# Nanobody mutants against a Hyphomicrobiales peptidyl-prolyl cis-trans isomerase

Target, a peptidyl-prolyl cis-trans isomerase from Hyphomicrobiales: MTEVKNGDVVRMHYTAKLADGSVIDSSEGRQPLEFKVGAGKVIAGLDRQIAGMAIGETNTVTIPADEAYGPRDDTKVQIIPRSAVPEDVEVGTRLQHTASDGRQTAVTVTRVENEQVTVDTNHPLAGQDLVVDVTVVEILRP

Starting nanobody, numbered sequentially along the chain: QVQLQESGGGLVQAGGSLRLSCAASGSDLFFYGMGWYRQAPGKQREFVAISGLLGPEYAGSVKGRFTISRDNAKNTVYLQMNSLEPEDTAVYYCNVRTGSKDYWGQGTQVTVSA

Co-folded model of the target and the binder:
């Protein structure tokens, strides 16, 4: 039985989810992800958890936030005037905010009040563990 | 609605370098993947590279020569293309992925002369 070892080039399909089961990306219908195992070419939690898998084997790996997109930064949560956002904005809406220097930043609305909204400029995956279903498609080894 | 603005294409001699950029704007401002496909005349559109959720991915034909990078603050993806060959001549299309939909740019021409 051929198993994944450090140094192999592997090709695998994946479905990445949040802890609540929400799918955020998948390779289904696309080419498999290809990388050299143990070489730091993918997120570390994935790299260290696939050794020993056989071709066709499926496994679910959890990638802790500090091995993915890092912790949340609470200072990136801000309150801005309601007039700075579209009139019909809802919680969960993602907006492009243009700073005074012309820089554009993605924000997520987390609260809507009469005169103000709360926005979050963290990466949407900051502080999130990733749950990734992986299936080994191919092992390329000497 | 998402709008994509590509730049950086042009004419270059074999062995030269180009850097493509694609800036995304619009109501869907977080993208799980940002990358590039290309289409040579008379050929099907083919994958080049993507800055994906789990890491960068490259087509075999460009590995080692192209480097993809991403600036999340600007919602911009870059493709550094080194050691260009005439076979790299194509229209390069920006591709961005959300959880529900893919978006495509209008394309930028890259021409590599012998």
């Amino acid at each position: 039985m051929t198993e994944v070892k450090n140094g192999d080039v592997v090709r695998m399909h994946y479905t990445a989810k949040l802890a609540d089961g929400s799918v955020i990306d998948s390779s289904e219908g696309r080419q498999p992800l290809e990388f050299k195992v143990g070489a730091g070419k993918v997120i570390a939690g994935l790299d260290r958890q696939i050794a020993g898998m056989a071709i066709g084997e499926t496994n679910t790996v959890t990638i802790p936030a500090d091995e993915a997109y890092g912790p949340r930064d609470d200072t990136k949560v801000q309150i801005i005037p309601r007039s700075a956002v579209p009139e019909d904005v809802e919680v969960g809406t993602r907006l492009q905010h243009t700073a005074s220097d012309g820089r554009q930043t993605a924000v997520t609305v987390t609260r809507v009040e009469n005169e103000q909204v709360t926005v979050d400029t963290n990466h949407p995956l900051a502080g999130q563990d990733l749950v990734v279903d992986v299936t080994v498609v191919e092992i390329l080894r000497p | 609605q998402v709008q994509l603005q590509e730049s950086g294409g042009g004419l270059v001699q074999a062995g030269g370098s180009l850097r493509l950029s694609c800036a995304a704007s619009g109501s869907d401002l977080f993208f799980y993947g940002m990358g590039w496909y290309r289409q040579a005349p008379g050929k099907q559109r083919e994958f080049v590279a993507i800055s994906g959720l789990l890491g960068p991915e490259y087509a075999g034909s460009v590995k080692g020569r192209f480097t993809i990078s991403r600036d999340n603050a600007k919602n911009t993806v870059y493709l550094q293309m080194n050691s260009l060959e005439p076979e790299d001549t194509a229209v390069y299309y920006c591709n961005v992925r959300t959880g529900s939909k893919d978006y495509w740019g209008q394309g930028t021409q890259v021409t590599v002369s012998a």

All structures and effects described here were computed, and none was confirmed by experiment.

Mutant 1. Serine in place of Leu29 in CDR1, with tyrosine in place of Leu53 and lysine in place of Gly55 in CDR2, ranked lower than the starting design, which was kept. Leu29 had rested on target Gln96, Leu53 on target Ile24, Asp25 and Tyr69, and Gly55 had grazed target Lys41. The mutant could not be placed reliably. Crowding by tyrosine or repulsion between the lysines was plausible, but no mutation could be singled out.

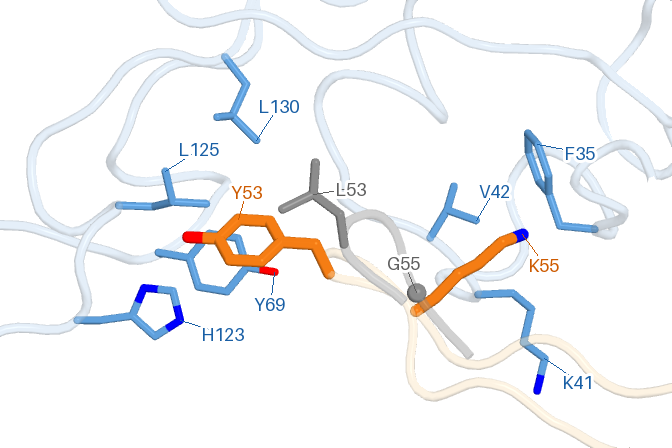
Tyrosine in place of Leu53 and lysine in place of Gly55, overlaid on the earlier pose near target Lys41, Val42 and Tyr69, with old side chains gray, new ones orange and target residues blue. Each close-up shows one of several predicted models, with close polar atoms joined by dashes; the discussion ignores those that don't recur across predictions.

Mutant 2. Asparagine in place of Leu54 and alanine in place of Gly55, both in CDR2, gave a predicted loss. Leu54 had sat among target Tyr14, Leu33, Leu46 and Val132, its backbone hydrogen-bonded to that of target Ile43. The mutant's binding mode was uncertain. A polar amide probably suited this hydrophobic pocket poorly, although the alanine's share was not separated.

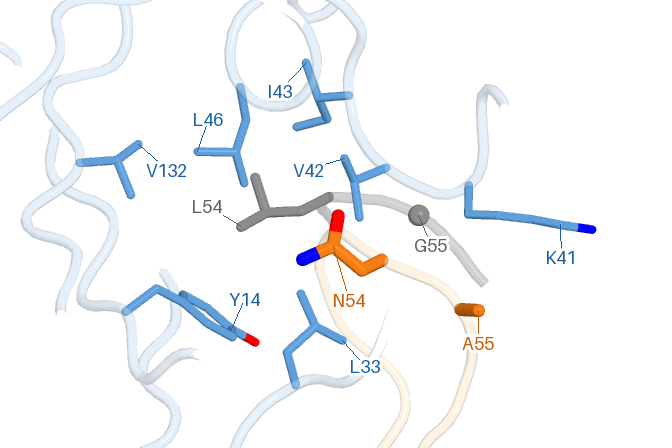
Asparagine in place of Leu54 and alanine in place of Gly55, with target Tyr14, Leu33, Val42, Ile43, Leu46 and Val132.

Mutant 3. Leucine in place of Arg97 in CDR3 was predicted to be harmful. Arg97 had lain near target Arg30, so removing its charge might have eased repulsion, yet no dependable complex emerged. The contacts did not explain the loss.

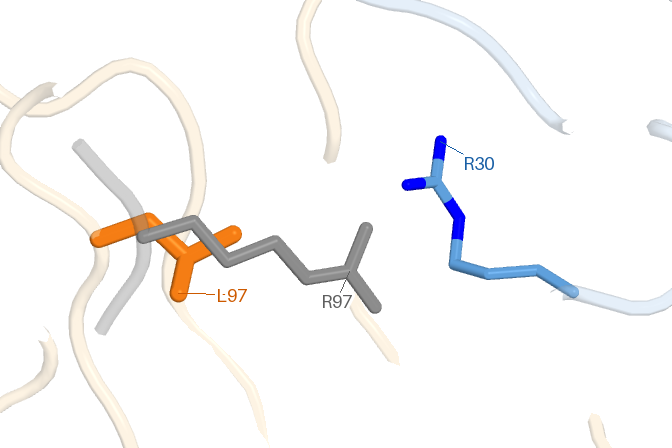
Leucine in place of Arg97, beside target Arg30.

Mutant 4. Phenylalanine in place of Leu29 in CDR1 and arginine in place of Gly52 in CDR2 made a poorer predicted binder. Leu29 had touched target Gln96, while Gly52 had no consistent partner. The mutant's placement was unresolved. Either larger side chain may have lacked room, or CDR2 may have needed glycine's flexibility.

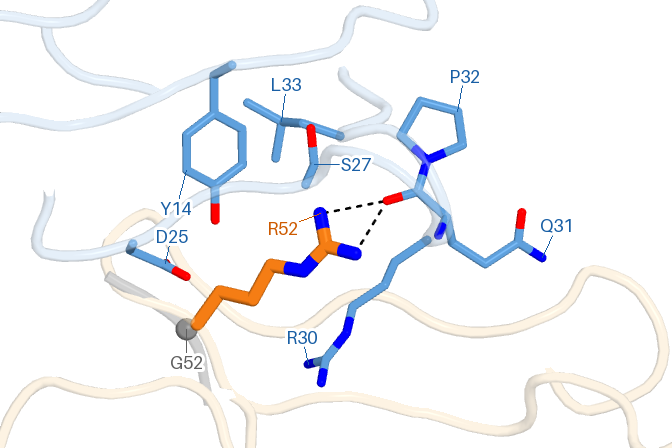
Arginine in place of Gly52, with target Tyr14, Asp25, Arg30 and Leu33.

Mutant 5. Valine in place of Leu53 in CDR2 produced a large predicted gain and became the best design so far. Valine kept the packing on target Ile24 and Asp25 and the hydrogen bond from its backbone to target Tyr69, but no longer packed against that tyrosine. The shorter side chain may have let the loop seat more comfortably.

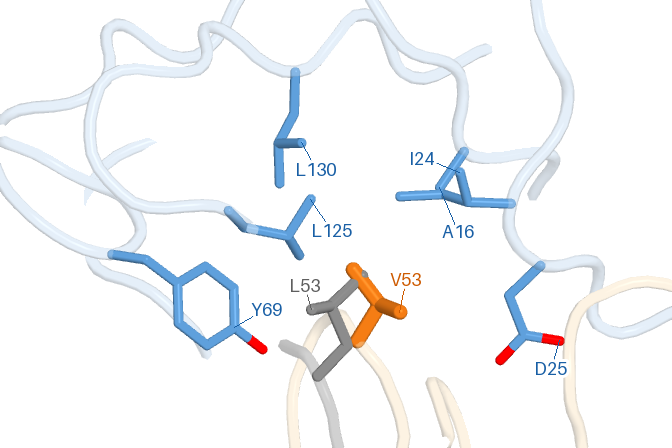
Valine in place of Leu53, with target Ile24, Asp25 and Tyr69.

Mutant 6. With tyrosine in place of Leu54 in CDR2, the nanobody was predicted to bind far more weakly than the best design so far. Leucine had fitted between target Tyr14, Leu33, Ile43, Leu46 and Val132, whereas the mutant had no trustworthy pose. The pocket probably could not take a larger, rigid ring tipped with a hydroxyl.

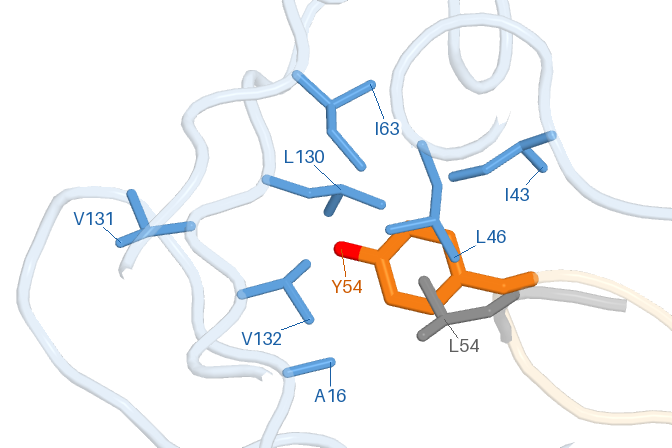
Tyrosine in place of Leu54, overlaid on the earlier pose among target Ile43, Leu46, Leu130 and Val132.

Mutant 7. Leucine in place of Glu57 in CDR2 ranked lower. Glutamate, though close to the like charge of target Asp25, had formed a salt bridge with target Arg30, hydrogen-bonded to Tyr14 and packed on Tyr14 and Leu33. Leucine retained only the Leu33 contact. A new hydrogen bond from the backbone of binder Val53 to Asp25 apparently did not repay the lost polar pairings.

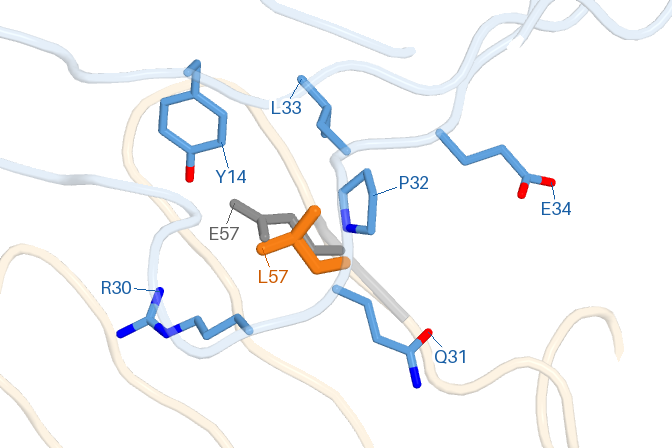
Leucine in place of Glu57, with target Tyr14, Arg30 and Leu33.

Mutant 8. Serine in place of Asp28 and asparagine in place of Tyr32 in CDR1, with isoleucine in place of Leu54 in CDR2, brought a large predicted loss. Asp28 had only brushed target Thr93 and Arg94, but Tyr32 had covered target Ile24 and Leu125, and Leu54 had occupied the pocket. No reliable arrangement was found. Losing the ring or shifting the branch point at position 54 could each have spoiled hydrophobic packing.

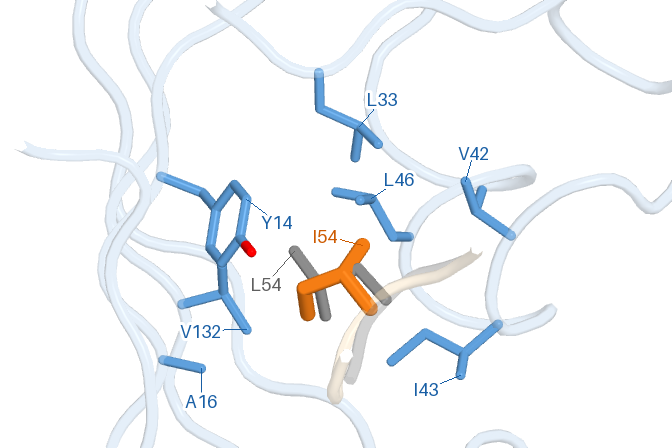
Isoleucine in place of Leu54, with target Tyr14, Leu33, Ile43, Leu46 and Val132.

Mutant 9. Lysine in place of Tyr58 in CDR2 was predicted to be harmless but no improvement, and was not kept. Tyrosine had just reached target Gln31 and lysine made no lasting contact, suggesting a position peripheral to the interface.

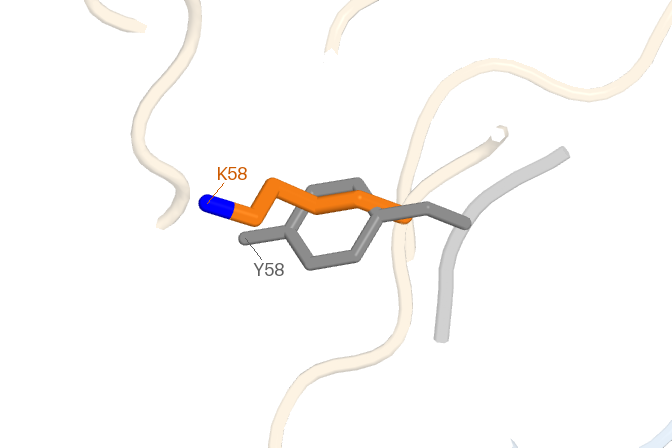
Lysine in place of Tyr58, with no target residue near enough to draw.

Mutant 10. Asparagine in place of Asp28 in CDR1, alanine in place of Gly55 in CDR2 and asparagine in place of Ser100 in CDR3 together ranked higher, and all were carried forward. Asn28 settled against target Thr93, and the methyl of Ala55 met target Val42, where the old residues had made only glancing contacts. Position 100 still had no regular partner, and binder Leu54 lost its contact with target Leu46. The added packing may explain the gain, which could not be assigned to one mutation. Alanine's acceptance here pointed to Asn54 as the likelier problem in mutant 2.

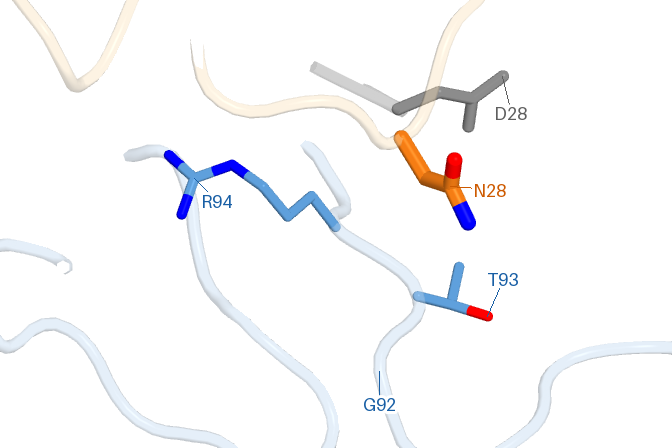
Asparagine in place of Asp28, with target Gly92, Thr93 and Arg94.

Mutant 11. Tyrosine in place of Phe30 in CDR1 left the ranking about level and was not adopted. Both rings lay against target His123 and Pro124. Tyrosine added a hydrogen bond to His123 but gave up packing on target Arg94, perhaps an even trade.

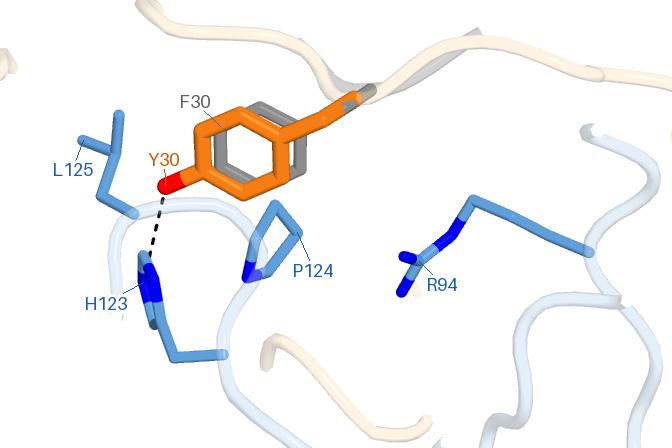
Tyrosine in place of Phe30, with target Arg94, His123 and Pro124.

Mutant 12. Serine in place of Arg97 in CDR3 was predicted to be very harmful. In the best design so far, Arg97 formed a salt bridge with target Asp25 while remaining near target Arg30. Serine could not supply that pairing, and the complex became uncertain. Together with mutant 3, this suggested that the long, charged side chain was worth the nearby repulsion.

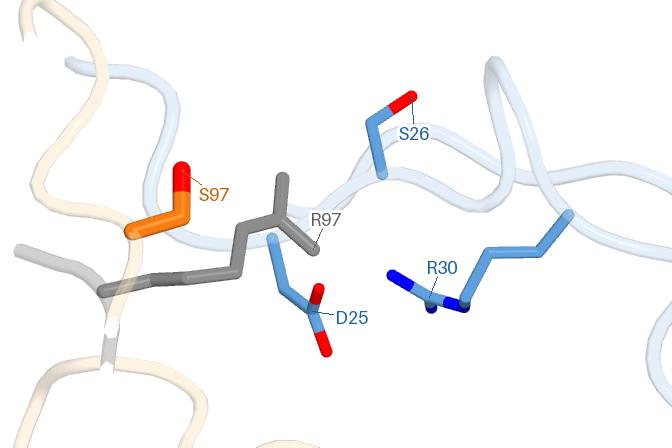
Serine in place of Arg97, overlaid on the earlier pose beside target Asp25, Ser26 and Arg30.

Mutant 13. Tyrosine in place of Phe30 in CDR1 and tryptophan in place of Val53 in CDR2 made a much poorer predicted binder, with no clear position on the target. Since Tyr30 alone had been neutral, tryptophan was the probable cause. Valine had packed on target Ile24 and Asp25, with hydrogen bonds from its backbone to Asp25 and Tyr69. A bulky indole likely overfilled that space, consistent with mutants 1 and 5.

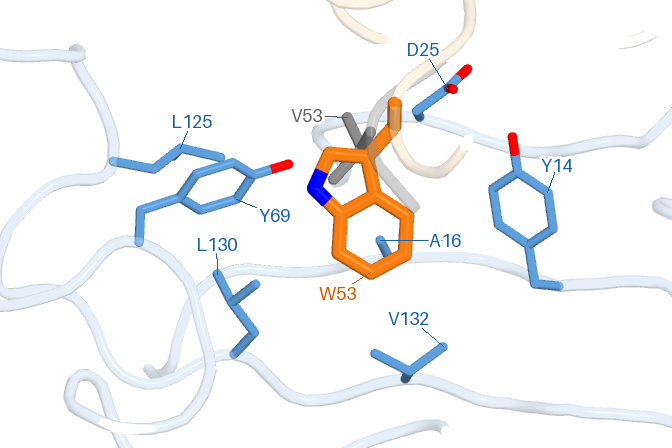
Tryptophan in place of Val53, with target Tyr14, Asp25, Tyr69 and Leu125.

Mutant 14. Threonine in place of Leu29 in CDR1 and arginine in place of Gly99 in CDR3 were together predicted to be helpful, and both were kept. Position 29 skimmed target Arg94 before and after. Gly99 had hardly reached target Val23, whereas arginine formed a salt bridge with Asp20 and lay against Ser22 in the same target loop. Binder Asn100 also gained hydrogen bonds to the Val23 backbone. The contacts pointed to arginine as the main contributor, though it was not tested alone.

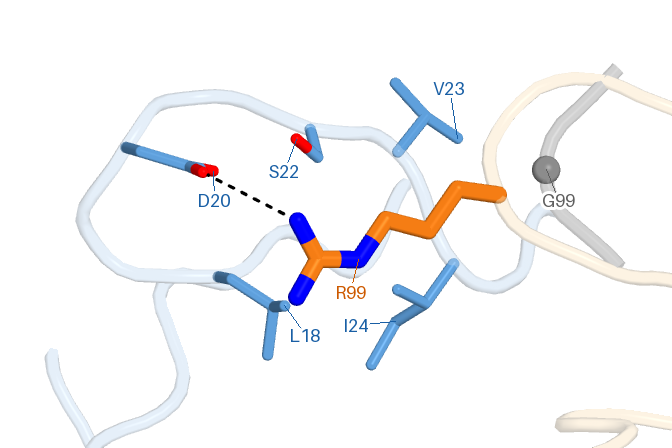
Arginine in place of Gly99, with target Asp20, Ser22 and Val23.

Mutant 15. With threonine in place of Gly33 in CDR1, the nanobody was predicted to bind more tightly, and the mutation was kept. Glycine had made no stable contact, while threonine packed against target Asp25, probably filling a small gap beside that strand.

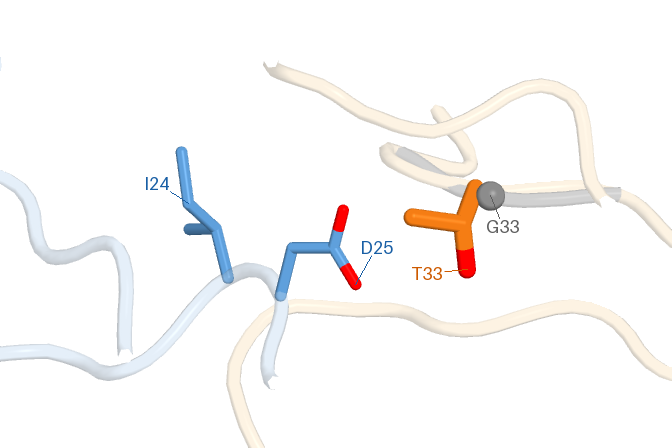
Threonine in place of Gly33, with target Ile24 and Asp25.

Mutant 15 was the best design overall and ranked far higher than the start, with a confidently modelled interface. It carried Asn28, Thr29, Thr33, Val53, Ala55, Arg99 and Asn100.

Final sequence: QVQLQESGGGLVQAGGSLRLSCAASGSNTFFYTMGWYRQAPGKQREFVAISGVLAPEYAGSVKGRFTISRDNAKNTVYLQMNSLEPEDTAVYYCNVRTRNKDYWGQGTQVTVSA

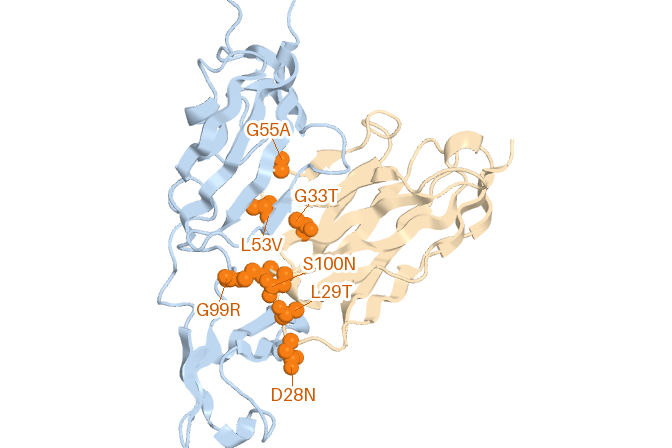
The final complex, with the target pale blue, the binder pale orange and side chains that differ from the start as orange spheres.

Against this target, the predictions favored a closely fitted CDR2: compact valine at binder position 53 against target Ile24 and Asp25, and leucine at 54 in the pocket of target Tyr14, Leu33, Ile43 and Val132. Glutamate at 57 paired with target Tyr14 and Arg30. In CDR1, the preferred designs had aromatic rings at 30, on target His123 and Pro124, and at 32, on target Ile24 and Leu125, with threonine at 33 against target Asp25. In CDR3 they kept arginine at 97 and added another at 99 to reach target Asp20, while asparagine at 28 and alanine at 55 accompanied a joint gain. The predictions disfavored large rings at 53 or 54 and uncharged replacements at 57 or 97, and every mutant that replaced Leu54 ranked lower.